Sequence changes in a nanobody designed against an IrrE N-terminal-like domain-containing protein from Methylococcaceae

Target sequence: MNTFILSDNGKPNHKAVEILTKYWDGVLPIDPAAIAAKMGITVIPVSSRGYSGKAYQVNNQSVIEYDQTEFLLRQRFTIAHELGHHVLSHTDNGHQFRDEANKFSFNISIPEETQANKFAAELLAPEIAIKHFVFKEKINSLTQLAELFSVSTVVMKYRLTNLGLL

Starting nanobody (both chains numbered sequentially): DVQLVESGGGVVQPGGSLRLSCVASGYDFKTYSSGWYRQAPGKEREKVAHIFIDGNTDYADSAKGRFTISRDESKNTVYLQMNSLRPEDTAAYYCRAVRVLLFLDYWGQGTLVTVSS

A model of the two together, with the target as the first chain:
């Protein structure tokens, strides 16, 4: 039996936690580009190519492109989202994902995009860190939490709702 | 309780070498990543190096090429080999252990490194 297959049958959240356990030093905000680099994934800033991000493989090299002209919070989420495509094996067999500059929404109909959004949200705003600040540090403002994790209030609202903290 | 005890600090001339050790006690050394930080008088504490559970490493720009972090699981020890030391490396050096799954970290009491002629 292949242990990797059992791990891949888990939820996007389980994959994000696995990655953080291996590659995160516990310092906020989480740096998705640094994590990708530790995984051997090439992260390339591009300018104004008509998409926010892109995930693909070429010659067995995983690549992430992101539009460096977008706001920094968008760049961070885009990198985490594209990393999700690689980690969840969406880029196998030459399949590539090209993500528009549109607002990332958790109500999109494409399963791979939904999974990548869930992965990105967990990676950038992990449950254990959120609960630490809410319950131990008594920080319960949506805006303050979003700033602490360097994610949008939309992403933080999604996280808090999923965790039953809103 | 997790305890981190640093040793190996001292006075060394510029260009010299030191090896710092951090002996960990407590549970599950294998479930923590480890790092070295330093604080010079009047300055903020800064990261020097970090070693992850899978053996990946990070280095501050000031340490790259001169310092090497490593770990020995059989001895529950984290090392920092410091070569080509400069006066600006003078600081108290602190060991850090991180358990990401619990969002916890621990610090040692520090060991002093002085680089002077």
């Amino acid at each position: 039996m292949n242990t990797f297959i059992l791990s891949d049958n888990g939820k996007p959240n389980h994959k994000a936690v696995e990655i953080l356990t291996k590659y995160w030093d516990g310092v906020l905000p989480i740096d998705p580009a640094a994590i990708a680099a530790k995984m051997g994934i090439t992260v390339i800033p591009v300018s104004s190519r008509g998409y926010s991000g892109k995930a693909y493989q070429v010659n067995n090299q995983s690549v992430i492109e992101y539009d460096q002209t977008e706001f920094l919070l968008r760049q961070r989420f885009t990198i985490a989202h594209e990393l999700g495509h690689h980690v969840l094996s969406h880029t196998d067999n030459g399949h590539q994902f090209r993500d528009e500059a549109n607002k990332f929404s958790f109500n999109i109909s494409i399963p791979e995009e939904t999974q990548a959004n869930k992965f990105a949200a967990e990676l950038l705003a992990p449950e254990i860190a959120i609960k630490h600040f809410v319950f131990k540090e008594k920080i319960n403002s949506l805006t303050q939490l979003a700033e602490l994790f360097s994610v949008s209030t939309v992403v933080m609202k999604y996280r808090l709702t999923n965790l039953g903290l809103l | 309780d997790v305890q981190l005890v640093e040793s190996g600090g001292g006075v060394v001339q510029p260009g010299g070498s030191l090896r710092l050790s951090c002996v960990a006690s407590g549970y599950d050394f294998k479930t923590y990543s480890s790092g070295w930080y330093r604080q010079a008088p009047g300055k903020e504490r800064e990261k020097v190096a970090h070693i992850f559970i899978d053996g990946n490493t990070d280095y501050a720009d000031s340490a790259k090429g001169r310092f090497t972090i490593s770990r020995d699981e059989s001895k529950n020890t984290v090392y920092l080999q410091m070569n080509s030391l400069r006066p600006e490396d003078t600081a108290a050096y602190y060991c850090r252990a991180v358990r990401v799954l619990l969002f916890l970290d621990y610090w040692g009491q520090g060991t002093l490194v002085t680089v002077s002629s």

All structures and effects described here come from computation, and none from experiment.

Round 1. If F52Y and D54S are engineered into CDR2 of the starting binder, the target is predicted to find it a tighter partner. Tyr52 keeps the old phenylalanine's contacts with target Tyr23, Trp24, Asp25 and Lys38, but gives up Lys22. Whereas Asp54 only grazes target Lys22 and Tyr23, Ser54 rests against both and hydrogen-bonds to the Lys22 backbone through its own backbone and, apparently, its hydroxyl. A small, neutral donor plausibly suits this helix end better than a carboxylate, although the two changes are not separated. Binder Asn56 also gains contact with target Lys38, and binder Val100 with target Thr21. This design becomes the running best.

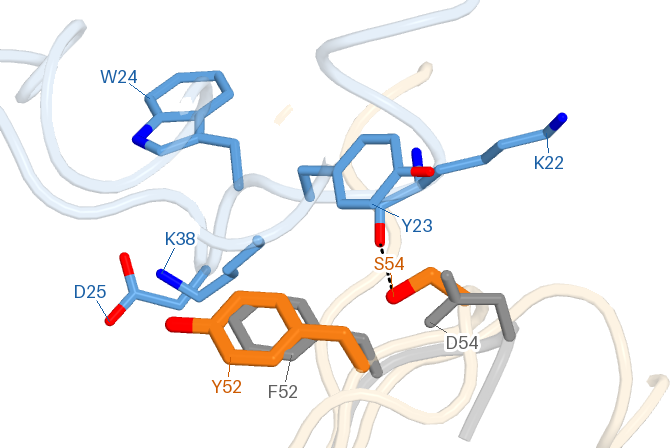
F52Y and D54S beside target Lys22, Tyr23, Trp24, Asp25 and Lys38, with old side chains in gray, new ones in orange and target residues in blue. Throughout, dashed lines are the polar contacts of just the one model drawn; only those that persist from model to model count as bonds in the text.

Round 2. The interface with the target after N56V and V100I is predicted to be far less stable. In the running best, CDR2 Asn56 lies against target Lys38, and CDR3 Val100 against target Leu20, Thr21 and Trp24. The variant has no reliable docked position, so its contacts cannot be read. Valine removes a polar amide beside a lysine, which may matter, while isoleucine merely adds a carbon at a largely nonpolar site. Neither change is kept.

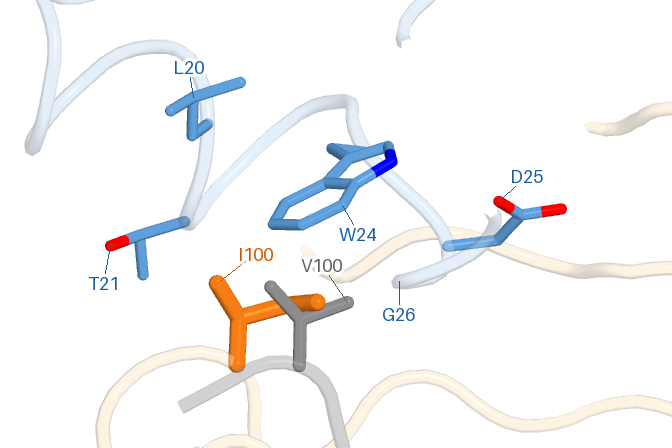
V100I near target Leu20, Thr21, Trp24, Asp25 and Gly26.

Round 3. The binder is modified through N56S and F103H, and its predicted affinity falls sharply, leaving its placement uncertain. CDR3 Phe103 normally sits among target Trp24, Ile128, Ala129, His132 and Phe133, a mostly hydrophobic patch where a loop meets a helix. Histidine keeps a ring but is smaller and more polar, which probably suits these neighbors less well. Serine at 56 may also be too short to reach target Lys38. The running best stands.

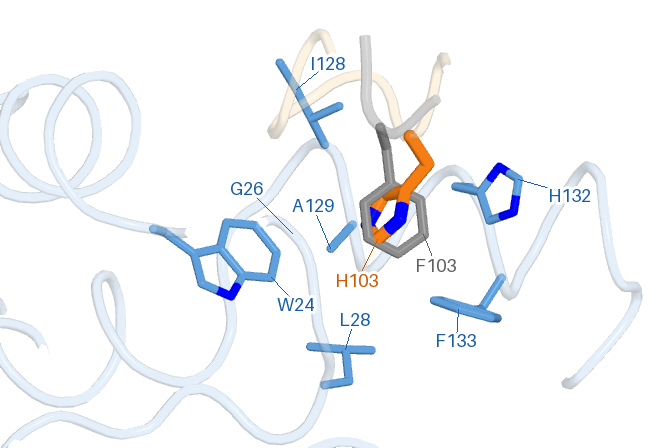
F103H among target Trp24, Ile128, Ala129, His132 and Phe133.

Round 4. The combination of I53V, V100I and L101Q greatly impairs predicted binding, and no dependable complex emerges. Beforehand, CDR2 Ile53 and CDR3 Val100 both touch target Thr21, while Leu101 only brushes target Val17, Thr21 and Ile128. Two changes are conservative and the third affects a marginal contact, so the contacts do not explain a loss this large. The variant is set aside.

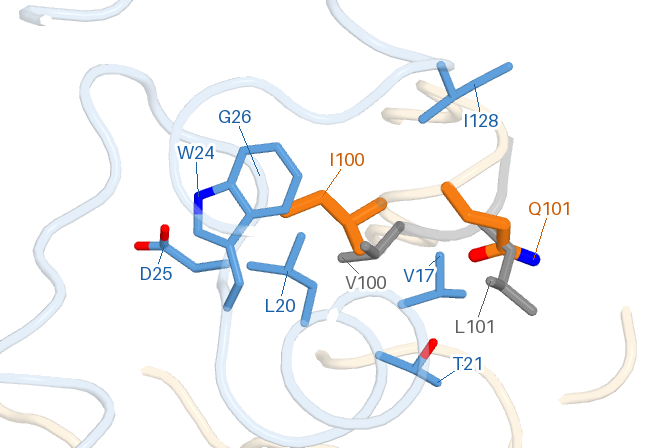
V100I and L101Q, laid onto the earlier design's pose, near target Val17, Leu20, Thr21, Trp24 and Ile128.

Round 5. If Y52F and F103L are introduced, the target is expected to find the binder a much looser partner, with no clear docking arrangement. Y52F restores the starting residue, removing only a hydroxyl from the ring that covers target Tyr23 to Asp25. Leucine at 103 remains hydrophobic but lacks the broad face that phenylalanine offers target Trp24, His132 and Phe133. Since the starting design docks with Phe52, the leucine is the likelier cause, though this is an inference. Both changes are dropped.

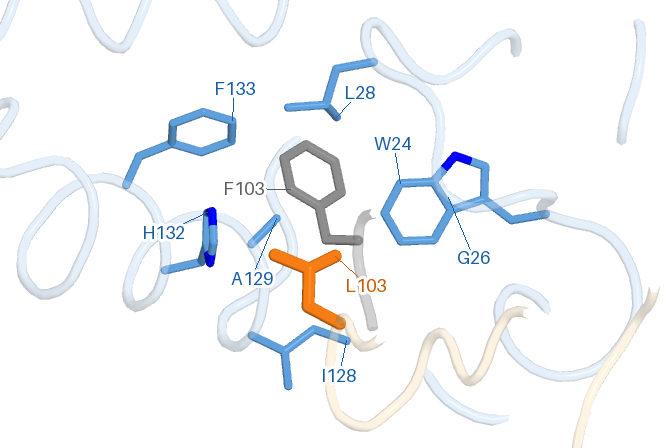
F103L among target Trp24, Ile128, Ala129, His132 and Phe133.

Round 6. After S54F and F103Y, the modelled interface is much less stable and its geometry is unresolved. Phenylalanine at 54 removes the serine hydroxyl and puts a large ring where the binder closely approaches the backbone of target Lys22. Tyrosine at 103 brings a hydroxyl into the hydrophobic patch around target Ile128 and Ala129, where it may find neither room nor a partner. Either could be responsible, and neither is retained.

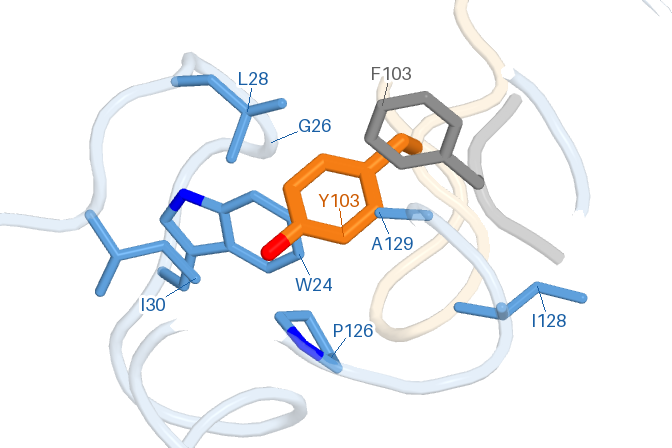
F103Y, laid onto the earlier design's pose, near target Trp24, Leu28, Pro126, Ile128 and Ala129.

Round 7. With Y52D and L101G, the binder's computed affinity drops steeply, and it cannot be placed with confidence. Aspartate removes the ring that spans target Tyr23, Trp24, Asp25 and Lys38. Although it might pair with that lysine, it would also bring a negative charge near Asp25. Glycine at 101 sacrifices little direct contact but could make CDR3 more flexible. The running best is unchanged.

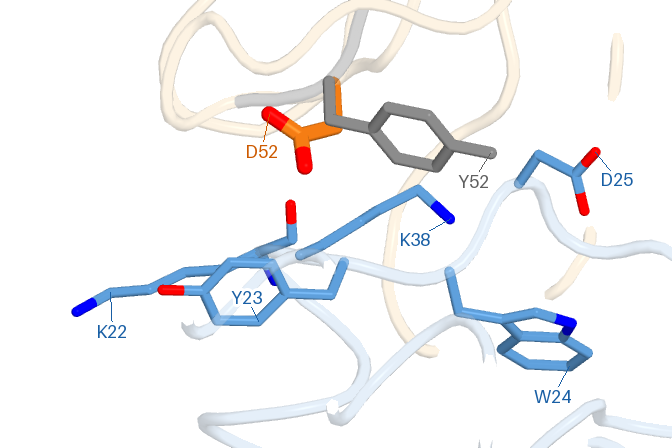
Y52D, laid onto the earlier design's pose, near target Lys22, Tyr23, Trp24, Asp25 and Lys38.

Round 8. The pairing of I53L and R96W severely weakens predicted binding and yields no trustworthy pose. In the running best, Arg96 at the base of CDR3 hydrogen-bonds to the backbone of target Asp25. Tryptophan is rigid and uncharged, and is unlikely to reproduce that bond beside an acidic residue. Leucine at 53 moves the branch point of a side chain touching target Thr21, a milder alteration whose share is unknown. Neither goes forward.

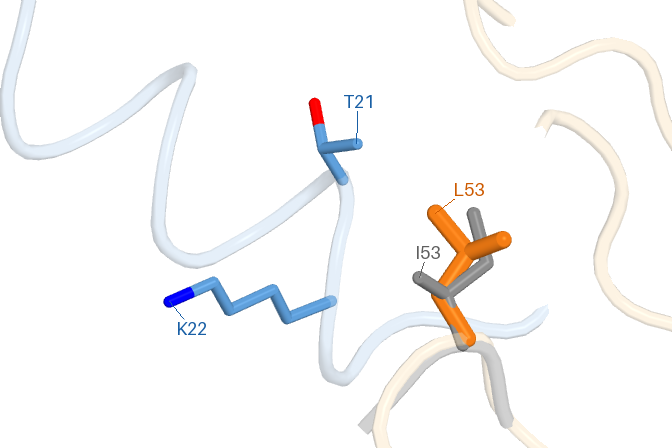
I53L, laid onto the earlier design's pose, beside target Thr21 and Lys22.

Round 9. If Y52D and F103N are built in, the target is predicted to hold the binder far more loosely, in no well-defined position. Both aromatic residues that flank target Trp24 give way to short polar ones. Asparagine would cover little of the surface at target Ile128, Ala129, His132 and Phe133, and aspartate raises the same charge concern as in round 7. The variant is discarded.

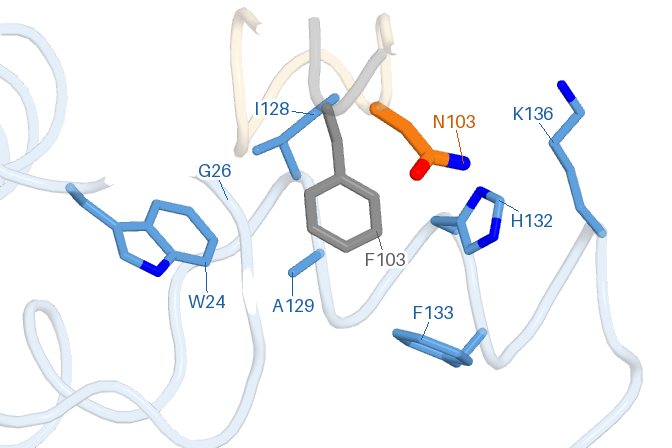
F103N, laid onto the earlier design's pose, near target Trp24, Ile128, Ala129, His132 and Phe133.

Round 10. The interface after S54H, L101P and F103D is computed to be far less stable, and the docking is ambiguous. Histidine is bulky for the serine's place against target Lys22 and Tyr23. Proline restricts the CDR3 backbone, and aspartate puts a charge on the hydrophobic patch that Phe103 occupies. Each is a plausible liability, but their effects cannot be separated. The running best stays.

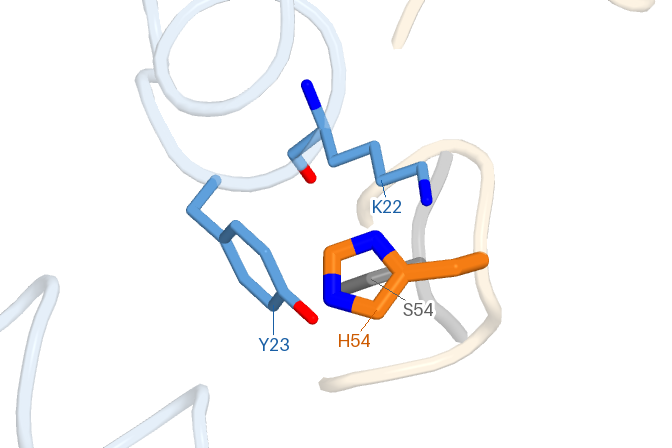
S54H, laid onto the earlier design's pose, beside target Lys22 and Tyr23.

Round 11. It is through T31A, I53V and V100I that the binder is next modified, and its predicted affinity falls markedly, without a settled pose. CDR1 Thr31 has no consistent contact with the target. The other changes shorten one side chain and lengthen another beside target Thr21. This pair also appears in round 4, but again the contacts offer no clear explanation. None is adopted.

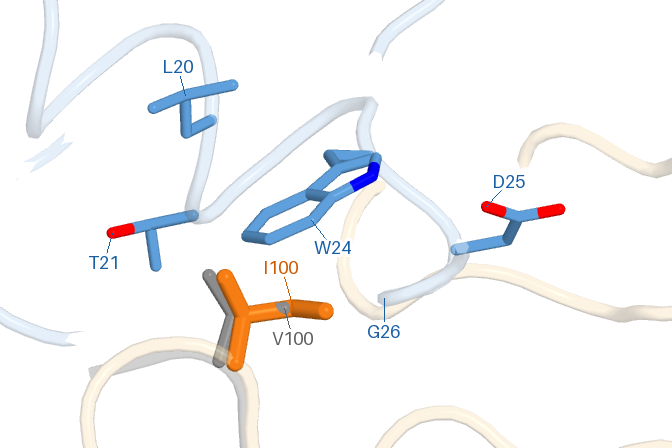
V100I beside target Leu20, Thr21, Trp24, Asp25 and Gly26.

Round 12. Together, S54Y and N56S strongly impair modelled binding, and the binder's position becomes uncertain. Tyrosine has a hydroxyl, but carries it too far from the backbone to stand in readily for serine at target Lys22. Ser56 again shortens the side chain that meets target Lys38. All three rings tried at 54 accompany large losses, which suggests limited room, although each comes with other changes. This variant is not kept.

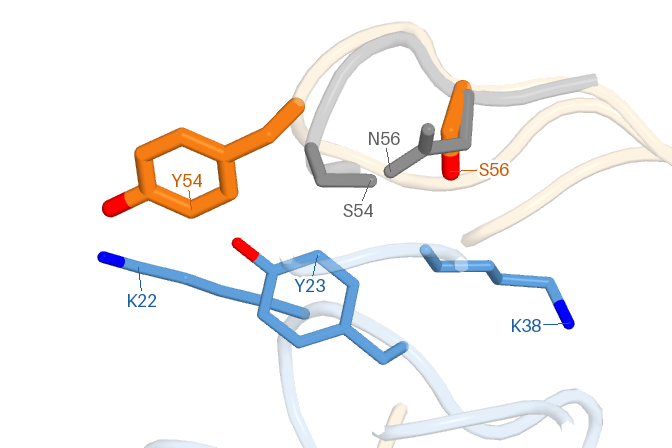
S54Y and N56S, laid onto the earlier design's pose, near target Lys22, Tyr23 and Lys38.

Round 13. If I53M, D58M and V100F are engineered in, the target is expected to find a much looser partner, with no credible bound arrangement. CDR2 Asp58 forms a salt bridge with target Lys38 that methionine cannot make. Phenylalanine may overfill the space Val100 occupies against target Leu20, Thr21 and Trp24, and Met53 replaces a compact contact at Thr21 with a flexible one. All three are dropped.

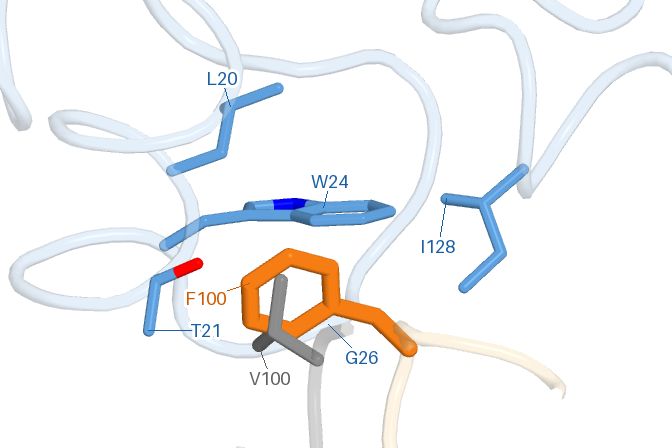
V100F near target Leu20, Thr21, Trp24, Gly26 and Ile128.

Round 14. The interface after R99I and L101Q, both in CDR3, is predicted to be more stable. Gln101 settles against target Thr21, where leucine only skims Val17, Thr21 and Ile128. A partly polar side chain may suit this edge of the site. Position 99 makes no lasting target contact as either residue, so any contribution is presumably indirect, through loop shape or charge. Because L101Q also appears in round 4, its effect may depend on the surrounding sequence. Both changes enter the running best.

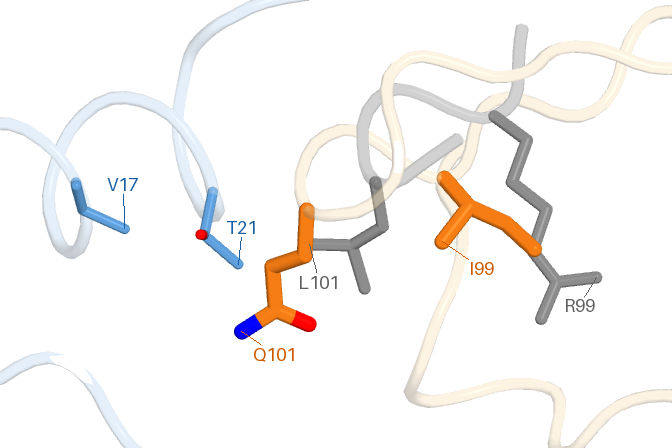
L101Q and R99I with target Val17 and Thr21.

Round 15. The binder is altered through S54A and V98R, and its predicted affinity falls substantially, although it still docks. Ala54 keeps the backbone-to-backbone bond with target Lys22 and still rests on Lys22 and Tyr23, but the additional hydrogen bond disappears with the hydroxyl. In CDR3, Val98 lies against target Asp25, whereas Arg98 instead touches Gly26 and bonds to its backbone. That new bond evidently does not compensate, and either the missing hydroxyl or the arginine's bulk could account for the loss. Neither change is retained.

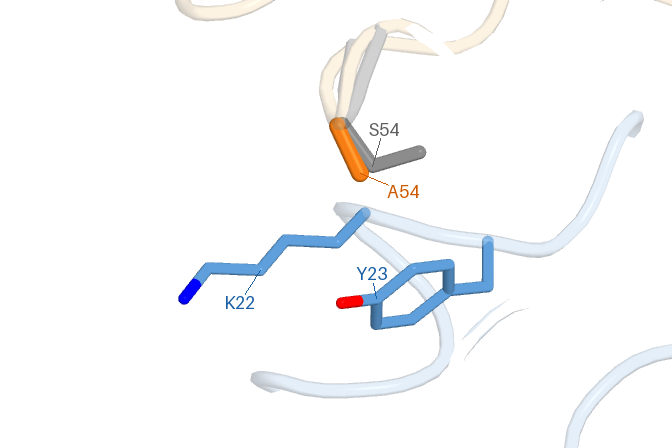
S54A beside target Lys22 and Tyr23.

Round 16. The set Y52N, L102F and F103Y greatly reduces predicted binding and leaves the complex poorly defined. Asparagine cannot match the reach of Tyr52 across target Tyr23 to Asp25. Leu102 scarcely meets target Ile128, so a ring there has little existing contact to build on, and Tyr103 again adds a hydroxyl to a hydrophobic site. The round 14 design remains the running best.

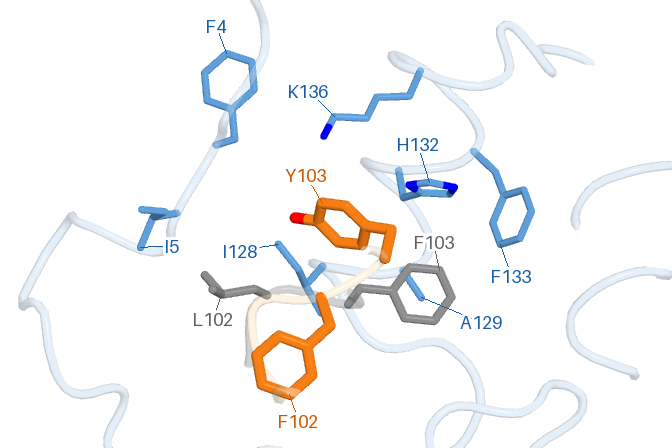
F103Y and L102F, laid onto the earlier design's pose, near target Phe4, Ile5, Ile128, His132 and Phe133.

Round 17. If Y32L, I53V and V100I are engineered into the running best, the target is predicted to find it a tighter partner. Val53 keeps target Thr21 and adds Lys22, while Ile100 keeps Leu20, Thr21 and Trp24 and adds Asp25. CDR1 position 32 has no steady target contact before or after, but neighboring Ser33 now hydrogen-bonds to the backbone of target Trp24. The same changes at 53 and 100 accompany large losses in rounds 4 and 11, so the difference may lie in how Leu32 or Ile99 lets the loops settle. All three changes are carried forward.

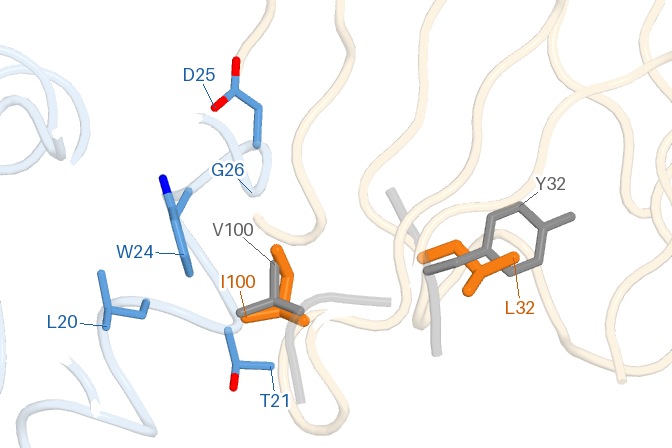
V100I and Y32L with target Leu20, Thr21, Trp24, Asp25 and Gly26.

Round 18. After Y52L, I100P and F103S, the computed interface is far less stable and has no reliable geometry. All three replaced residues touch target Trp24. Leucine gives up the flat ring at 52, proline constrains CDR3 while offering less side chain to target Leu20 and Thr21, and serine would leave the patch around target Phe133 largely uncovered. The running best is retained.

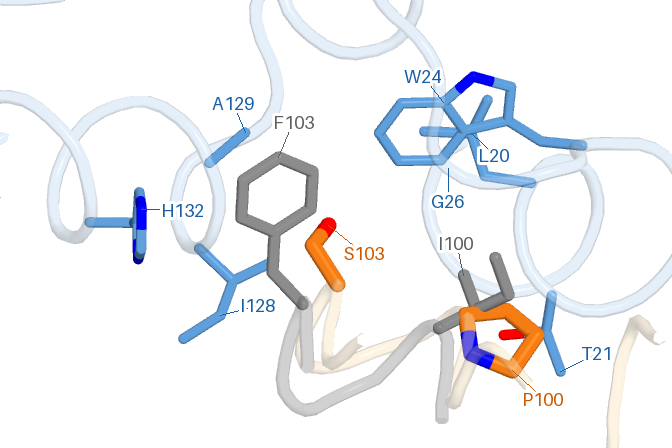
I100P and F103S, laid onto the earlier design's pose, near target Leu20, Thr21, Trp24, Ile128 and His132.

The best design overall is that of round 17, carrying Y32L, F52Y, I53V, D54S, R99I, V100I and L101Q. It is predicted to bind far better than the starting nanobody, with a confidently modelled interface.

Final sequence: DVQLVESGGGVVQPGGSLRLSCVASGYDFKTLSSGWYRQAPGKEREKVAHIYVSGNTDYADSAKGRFTISRDESKNTVYLQMNSLRPEDTAAYYCRAVIIQLFLDYWGQGTLVTVSS

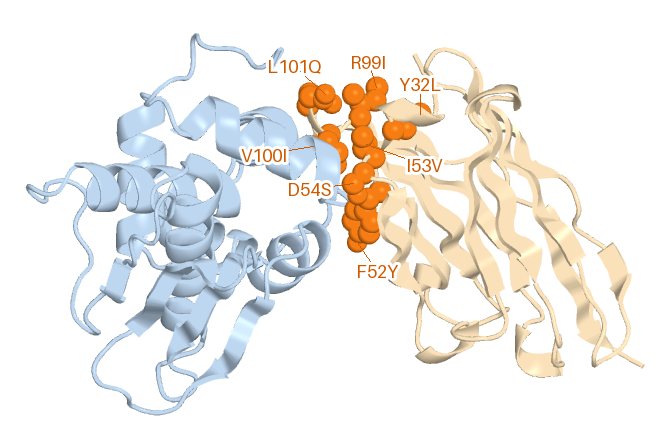
The final complex, with the target in pale blue, the binder in pale orange and side chains that differ from the start as orange spheres.

The predictions favor a binder that encloses the target's helix end and loop from Leu20 to Gly26 and reaches the hydrophobic patch at Ile128, Ala129, His132 and Phe133. On the binder, this means phenylalanine at 103 for that patch, an aromatic ring at 52 across the loop, and branched aliphatic residues at 53 and 100 around target Thr21, with Gln101 alongside. Small or well-placed donors meet the target backbone: Ser54 at Lys22, Ser33 at Trp24 and Arg96 at Asp25. Framework Lys47 pairs with target Asp25, which also rests against binder His50, while binder Asp58 pairs with target Lys38, supported by Asn56.

The predictions disfavor every tested replacement of Phe103, nonaromatic residues at 52, rings or alanine at 54, proline in the CDR3 contact segment, and loss of Asn56, Asp58 or Arg96. Every round combines changes, so these preferences are inferred, and even conservative changes at 53 and 100 are favored only in a suitable sequence context.